Scientist: The target is a C40 family peptidase from Arthrobacter sp. UM1, possibly just one domain of it, and the binder is a nanobody. Numbering runs sequentially along each chain.

Target: TKGGMDCSGFTRWVYSKAYGRDVLGATTAAQQSRSGKLTSAPQAGDLVLYSKGSAGTAYHVAIYLGNGRIAHEPKPGMRMTYGTLPSPKYSTAHVYYVHVQ

Starting nanobody: QVQLVESGGGSVQAGGSLRLSCAASGKGVILFNIGWFRQAPGKEREGVAALGWLDGRTYYADSVKGRFTVSLDNAKNTVYLQMNSLKPEDTALYYCAASKTYFPLNLRPSDYDYWGQGTQVTVSA

Here is the predicted structure of the unmutated complex.
Amino acid sequence: TKGGMDCSGFTRWVYSKAYGRDVLGATTAAQQSRSGKLTSAPQAGDLVLYSKGSAGTAYHVAIYLGNGRIAHEPKPGMRMTYGTLPSPKYSTAHVYYVHVQ
Amino acid sequence: QVQLVESGGGSVQAGGSLRLSCAASGKGVILFNIGWFRQAPGKEREGVAALGWLDGRTYYADSVKGRFTVSLDNAKNTVYLQMNSLKPEDTALYYCAASKTYFPLNLRPSDYDYWGQGTQVTVSA
């Protein structure tokens, strides 16, 4: 049922363009939680992970843009959209930030 | 962290065209806004045009609307400033700059964190 990029595909694409190589590789939000260090002080470009549990069980991932803003592709076939932190659509999730290394 | 290199400056007669290039590199650069600024002798640096890399939003100073176009080549990580119908008043050192603050898109030099070295544009009467 994939017609385009999903949330982790979008973040993968962003990082591939930024680094000139496919640094994230793996396609799930949970797997991307392991791509760097957790941080409580996110910077523009960091991953924003949404989970009902630990970062390692994340079900959604976005790109932090600074100033409480995110960019993400919430499901296949949708275009990139902007959102906020806190995120009303994911209000029951724990939010984690990963600085990709 | 972010490196910006301008090119494409030169001399033209009034009414002519030039295309400036800003080659951008560095971690996370596609998450930034890229702005073009210029500074003529004896004047303050002023914003010319800006582009939001991810969504392609653009913003232009009134003095250049309709004459200048900012655009992006994602494959080359390069932002262009196409300058048409050039006037002697456009003579200046042109800089590209990058801002880590994605919102809002603006032409305030103080909001830009990384700067190139500049490329000279000279428009003769």

What is the site like?

Colleague: On the target, it spans helical residues W13, V14, Y15, K17, A18 and Y19, strand residues G45, I63, L65, G66, R69, A71 and Y82, and loop residues A44, N67 and M80. Every structure here, and every verdict on whether an edit strengthens, weakens or maintains binding, comes from computation rather than measurement.

Scientist: What does Y102S do, in the nanobody's CDR3?

Colleague: It is predicted to impair binding. Serine gives up a large aromatic surface, which may matter, but neither this design nor the starting one has a reliable pose from which to read contacts. The start remains the running best.

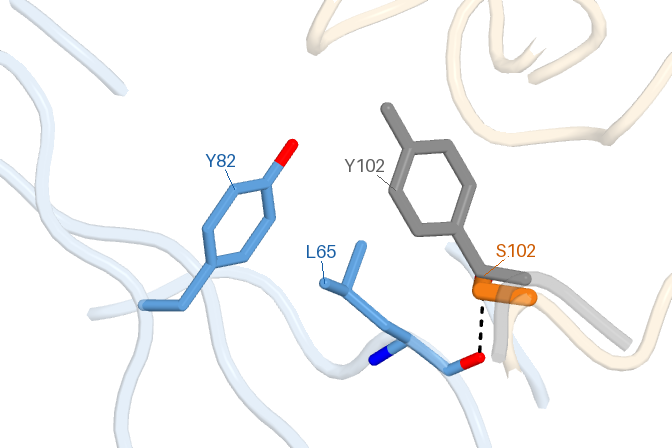
Y102S near target L65 and Y82, with the old side chain gray, the new one orange and target residues blue. Each close-up shows one of several predicted models, with close polar atoms joined by dashes; a bond that most other predictions lack is treated as absent in the text.

Scientist: How about G26F+I30D+T101H, across CDR1 and CDR3?

Colleague: That combination is expected to hurt. It replaces a flexible glycine, puts a charge where a hydrophobic residue was and adds a ring to CDR3. The placement is still uncertain, and the three effects can't be separated.

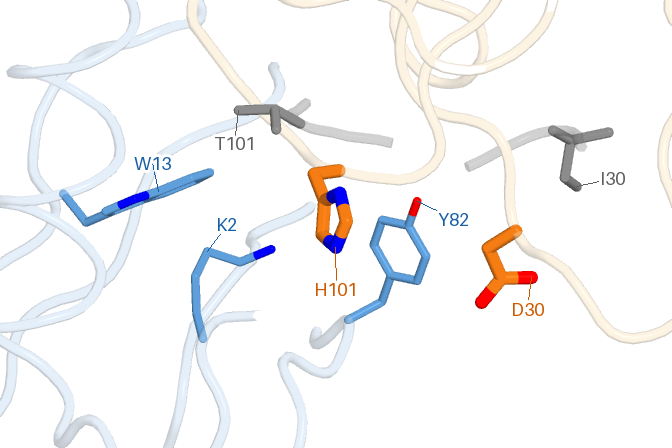
I30D and T101H with target K2, W13 and Y82, the old binder superimposed on the new pose.

Scientist: And G28N+L54R+F103L, one edit in each CDR?

Colleague: Together they are predicted to be harmful. Losing glycine's flexibility, charging a hydrophobic position or removing a ring could each be responsible, and there is no dependable complex to tell us which.

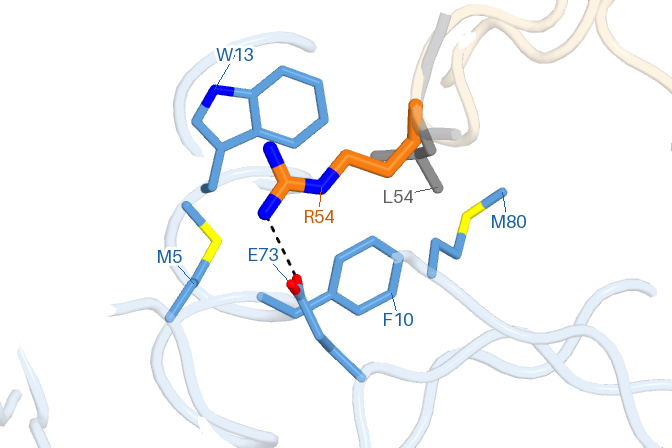
L54R with target F10, W13, E73 and M80, the old binder superimposed on the new pose.

Scientist: What happens with Y102F?

Colleague: It is predicted to be tolerated, ranking about level with the start, which we keep. The pose remains unresolved. Still, phenylalanine holds up where serine doesn't, suggesting that the ring matters more than the hydroxyl.

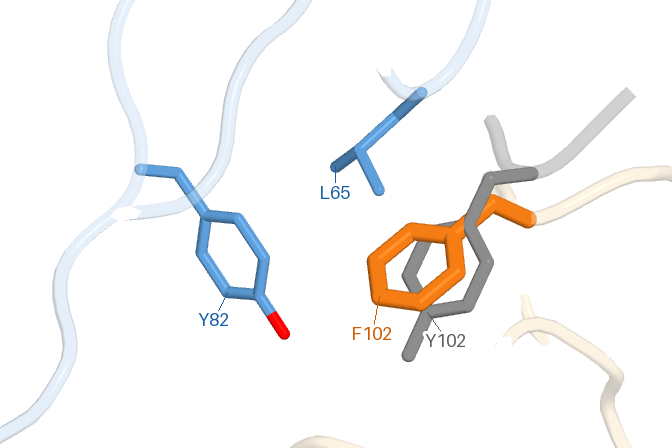
Y102F beside target L65 and Y82.

Scientist: What about D55M, in CDR2?

Colleague: That is predicted to be harmless, with no real gain. This design does settle into a pose, where M55 lies against the target's M80 and Y82. A flexible, nonpolar chain suits those neighbours, but the edit isn't carried forward.

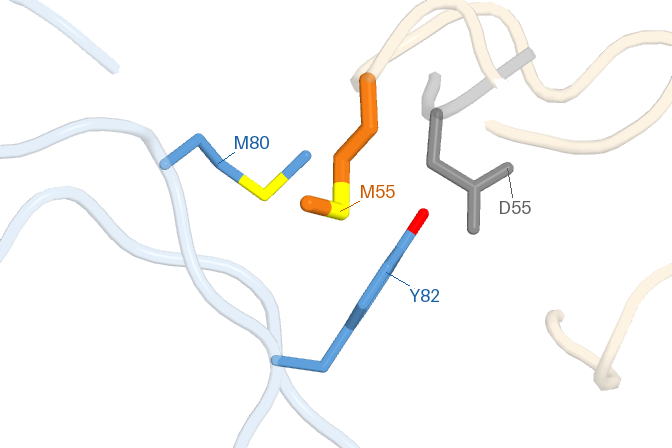
D55M beside target M80 and Y82.

Scientist: And D55I at the same position?

Colleague: Isoleucine is expected to hurt, and no trustworthy pose emerges. Hydrophobicity alone seems insufficient here. Isoleucine branches next to the backbone, which might suit the loop less well than aspartate or methionine does.

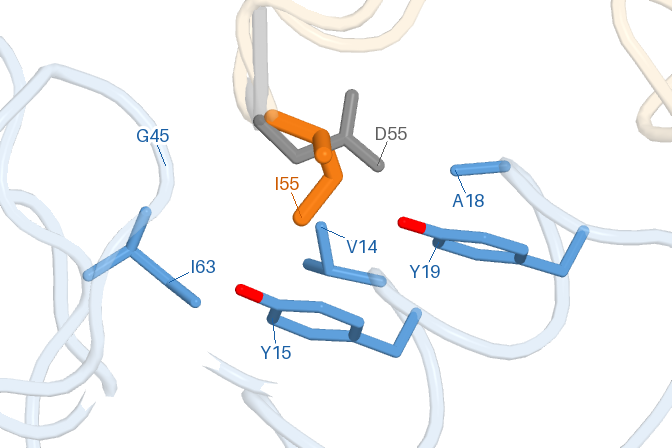
D55I with target V14, Y15, A18 and Y19, the old binder superimposed on the new pose.

Scientist: How does V29Q fare, in CDR1?

Colleague: It is predicted to improve binding by a large margin, and becomes the running best. The nanobody now has a defined pose. Its I30 rests on the target's V14, Y15 and G45, while its Y102 lies against L65, R69 and Y82 and makes a backbone hydrogen bond to R69. Q29 itself only grazes target A18, so its own contact doesn't explain the gain. Perhaps a polar residue without valine's early branch lets CDR1 adopt a more suitable shape.

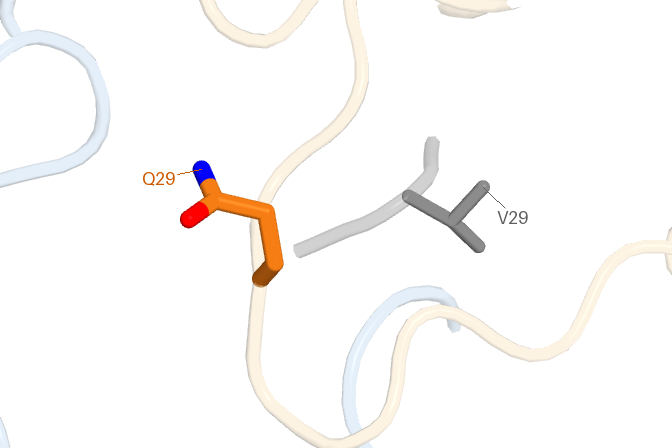
V29Q, with the old binder superimposed on the new pose and no target residue close enough to draw.

Scientist: With Q29 in place, what does I30L do in CDR1?

Colleague: It is predicted to be damaging. Leucine keeps isoleucine's contacts with target V14, Y15 and G45 and even adds A18, so the contacts don't account for the loss. The two side chains are the same size but branch differently, and isoleucine may fit this nonpolar patch more snugly. I30 stays.

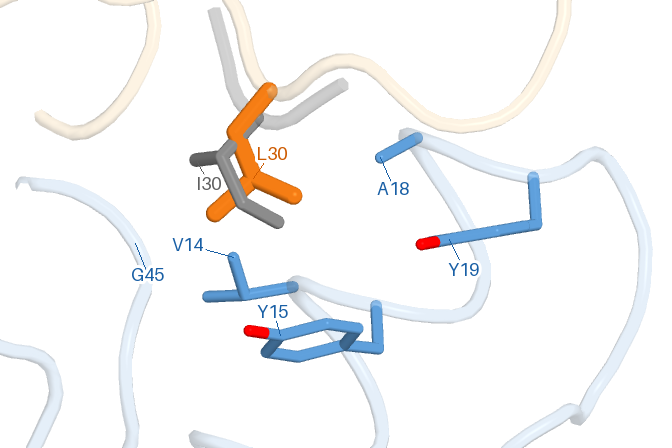
I30L among target V14, Y15, A18, Y19 and G45.

Scientist: What about Y102W?

Colleague: This edit is expected to help, and it joins V29Q in the running best. Tryptophan sits on the same target residues as tyrosine, L65, R69 and Y82, although the backbone hydrogen bond to R69 disappears. Leucine, tyrosine and the long arm of arginine make a good bed for an aromatic ring, and the broader indole probably covers it better.

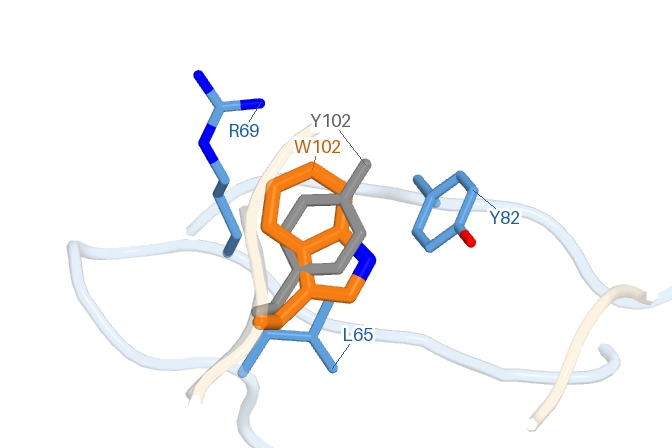
Y102W beside target L65, R69 and Y82.

Scientist: And F32I+T101L+F103R, in CDR1 and CDR3?

Colleague: The set is predicted to be advantageous, and all three enter the running best. I32 keeps the phenylalanine's contact with target L65 but lets go of A44. Positions 101 and 103 had no consistent partners, and now L101 brushes the target's A44, L65, G66 and N67, while R103 just reaches N67.

Between them, binder W102 gains a hydrogen bond from its backbone to that of target L65, and another backbone hydrogen bond to N67. Meanwhile binder D55 loses its contact with M80 and its hydrogen bond to Y82. CDR3 may be seating more closely on the target, but this design can't assign the credit to any one edit.

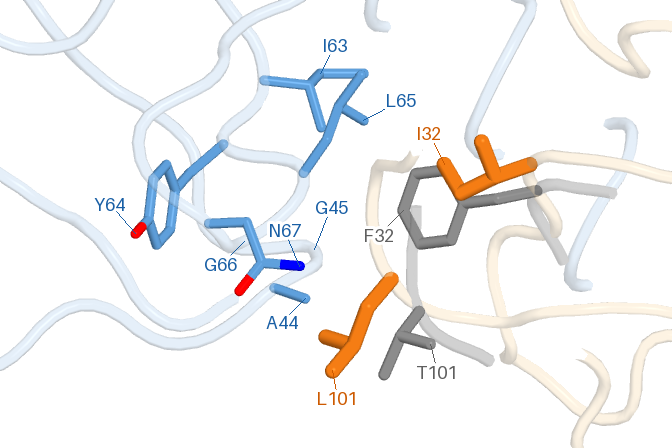
F32I and T101L with target A44, G45, L65, G66 and N67.

Scientist: What does D55W do to that design?

Colleague: It is predicted to be very harmful. Aspartate rests against target Y82, whereas with tryptophan the whole complex becomes uncertain. Given the earlier results with methionine and isoleucine, I infer that this position has trouble with bulky rings or early branching. D55 is retained.

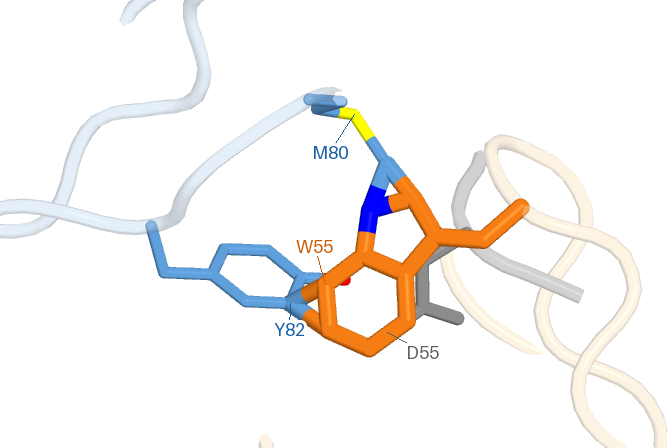
D55W near target M80 and Y82.

Scientist: How about G28S+L54I+K100F, spanning all three CDRs?

Colleague: Those edits are expected to hurt badly. In the running best, G28 makes a backbone-to-backbone hydrogen bond with target A18, L54 sits on V14, and K100 lightly touches A44 and L65. The variant has no reliable pose. Both ends of the interface are altered at once, so the cause is open.

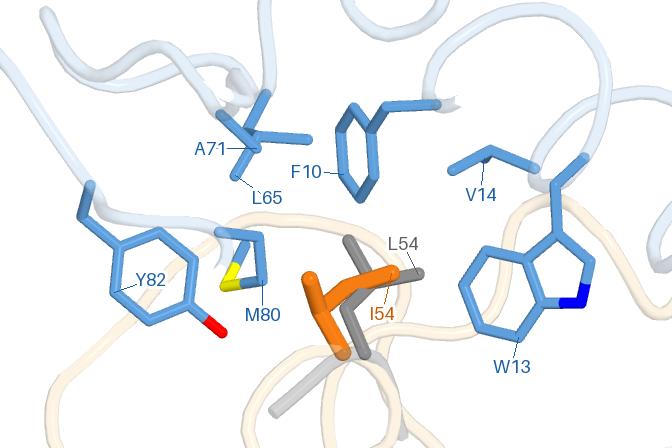
L54I with target W13, V14, L65 and M80, the variant superimposed on the earlier pose.

Scientist: What about L54Y by itself, in CDR2?

Colleague: It is predicted to impair binding severely. Tyrosine keeps leucine's contact with target V14 and adds W13, but two hydrogen bonds to the helix backbone vanish: binder K27 to A18, and framework N77 to K17. The larger ring plausibly nudges the nanobody out of register with the helix, so an extra local contact comes at a cost elsewhere. We keep leucine.

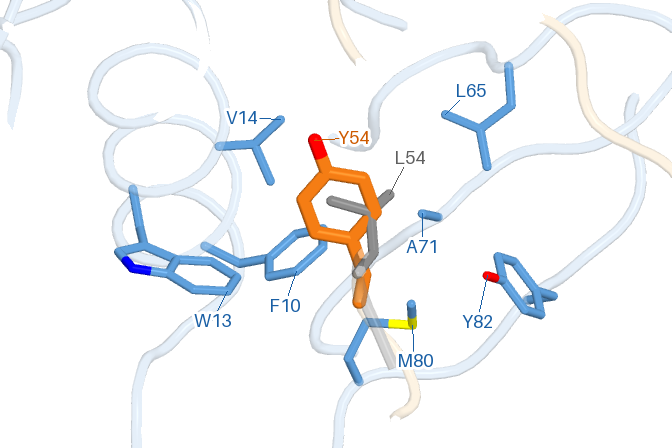
L54Y among target F10, W13, V14, M80 and Y82.

Scientist: And G28I+W53Q+W102Q, again one per CDR?

Colleague: That is predicted to be highly damaging. Beforehand, G28 bonds to target A18, W53 lies along K17, and W102 covers L65, R69 and Y82 while bonding to L65 and N67. Afterwards the nanobody can't be placed with confidence. Swapping two indoles for glutamines removes much nonpolar surface, and isoleucine restricts a backbone that glycine left free. Any of these could contribute.

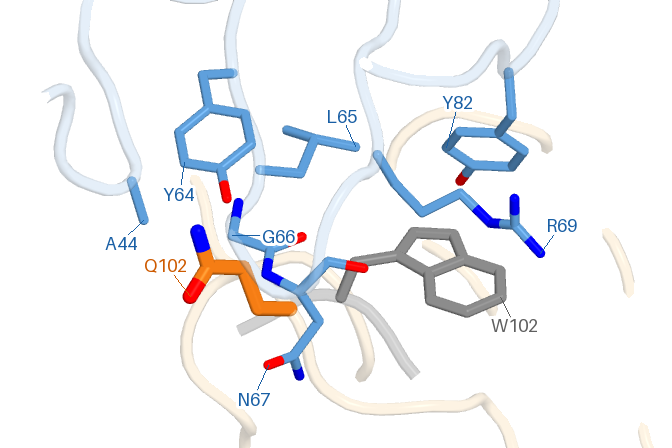
W102Q with target L65, N67, R69 and Y82, the variant superimposed on the earlier pose.

Scientist: How does W102F compare?

Colleague: Phenylalanine is expected to hurt. It touches the same target residues, L65, R69 and Y82, and keeps both backbone hydrogen bonds, while binder D55 regains M80. No lost contact explains the drop. Ring area is a reasonable inference, since in earlier designs phenylalanine matches tyrosine, serine does worse and tryptophan does better. W102 stays.

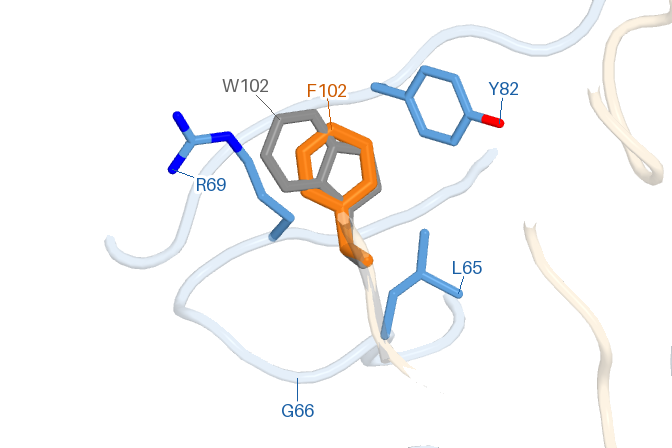
W102F beside target L65, G66, R69 and Y82.

Scientist: What comes of G28E+L54I+K100H?

Colleague: A large loss is expected, as the combination is predicted to be strongly harmful. The pose that held G28 at target A18, L54 on V14 and K100 near A44 and L65 is no longer dependable. Like G28S+L54I+K100F, this design both replaces the glycine and carries L54I, so it can't distinguish them or clear the edit at 100.

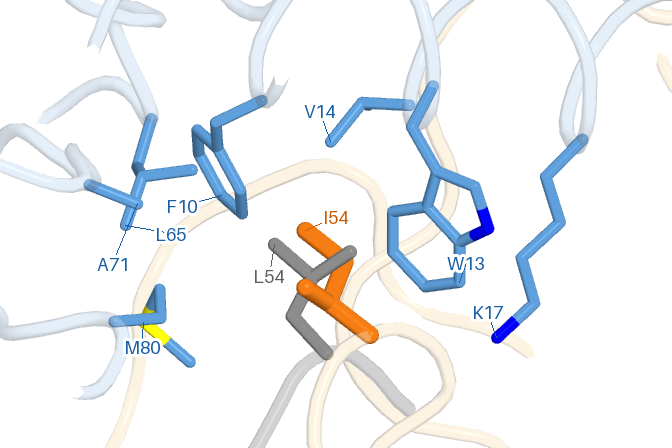
L54I among target W13, V14, K17, L65 and M80.

Scientist: And G28T alone?

Colleague: It is predicted to impair binding greatly. Glycine's backbone pairs with that of target A18, and with threonine no convincing pose remains. Glycine permits close approach and backbone angles that other residues resist, so a side chain may crowd the helix or distort CDR1. That fits every design replacing G28, although only this one isolates the position. The running best keeps its glycine.

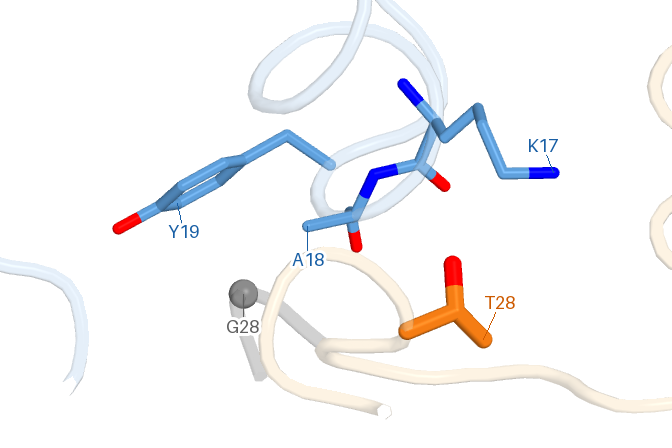
G28T with target K17, A18 and Y19, the variant superimposed on the earlier pose.

Scientist: What if R103F restores the original CDR3 residue?

Colleague: The reversal is expected to hurt. Arginine has a light contact with target N67, and phenylalanine finds no lasting partner. Binder D55 picks up M80, but K27 loses its backbone bond to A18. This shows that R103 contributes to the predicted binding, and we keep it. A polar chain may suit this exposed spot, though so slight a contact hardly explains the whole effect.

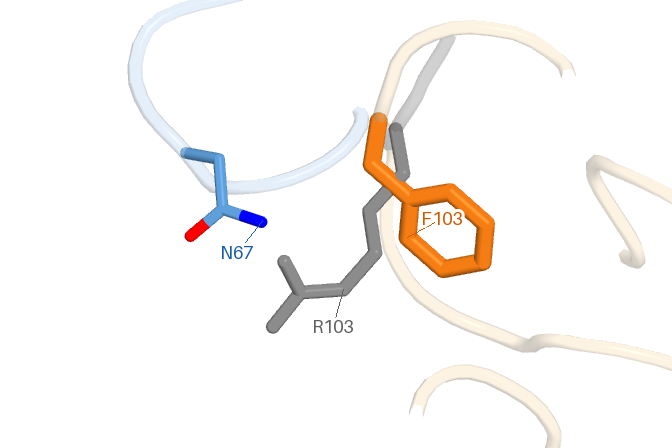
R103F near target N67.

Scientist: How does I30L fare in the present background?

Colleague: It is predicted to be damaging here too. Isoleucine nestles against the target's V14, Y15, G45 and I63, while leucine leaves all four and touches L65 instead. Binder K27 gains a contact with Y19 but loses its backbone bond to A18, and D55 recovers its hydrogen bond to Y82. Two backgrounds now suggest that isoleucine's particular shape matters.

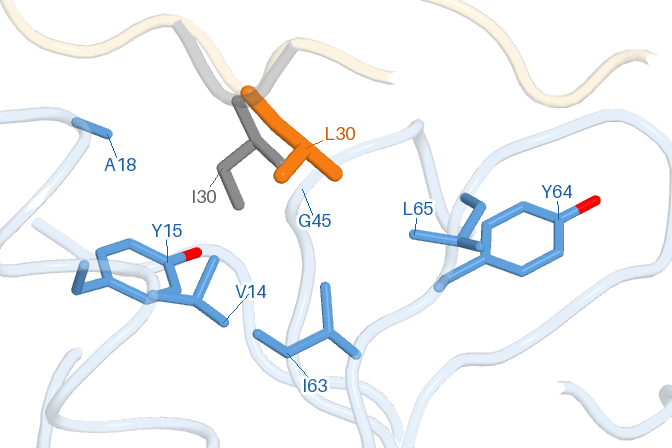
I30L with target V14, Y15, G45, I63 and L65.

Scientist: So which design is best overall?

Colleague: The one carrying V29Q+F32I+T101L+Y102W+F103R. It is predicted to bind far better than the start, and its modelled interface is confident.

Final nanobody: QVQLVESGGGSVQAGGSLRLSCAASGKGQILINIGWFRQAPGKEREGVAALGWLDGRTYYADSVKGRFTVSLDNAKNTVYLQMNSLKPEDTALYYCAASKLWRPLNLRPSDYDYWGQGTQVTVSA

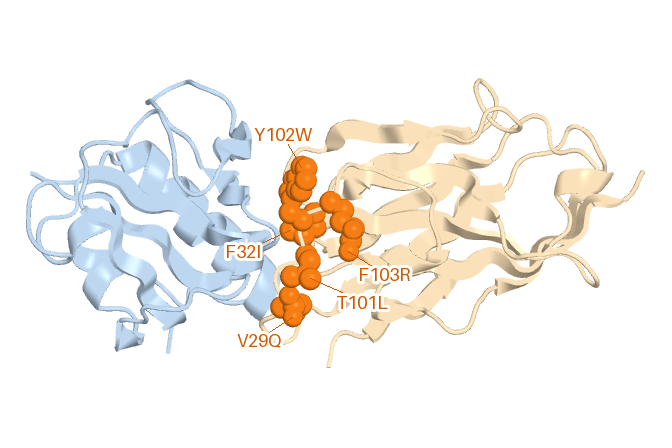
The final complex, with the target pale blue, the binder pale orange and side chains that differ from the start as orange spheres.

Scientist: What does this target want from a binder?

Colleague: The predictions favor a grip on two neighbouring surfaces. At the target's helix, the backbones of binder K27 and G28 bond to A18, and position 28 does best as glycine. Isoleucine at 30 fills the patch formed by V14, Y15, G45 and I63, and a moderate aliphatic residue, L54, covers V14. Binder W53 lies along target K17, which also takes hydrogen bonds from framework N74 and N77, though none of those three is tested alone.

On the target's strands, the predictions favor a broad aromatic ring at binder 102, ideally tryptophan, over L65, R69 and Y82, with its backbone bonded to L65 and N67. Binder I32 adds packing on L65, and D55 rests on Y82. At the margins, polar Q29 and R103 are preferred to the original hydrophobic residues despite making little contact.

They argue against replacing G28, using leucine at 30 or tyrosine at 54, putting isoleucine or tryptophan at 55, and shrinking the ring at 102. They also warn against extra bulk that gains a local contact while costing the hydrogen bonds to the target's helix.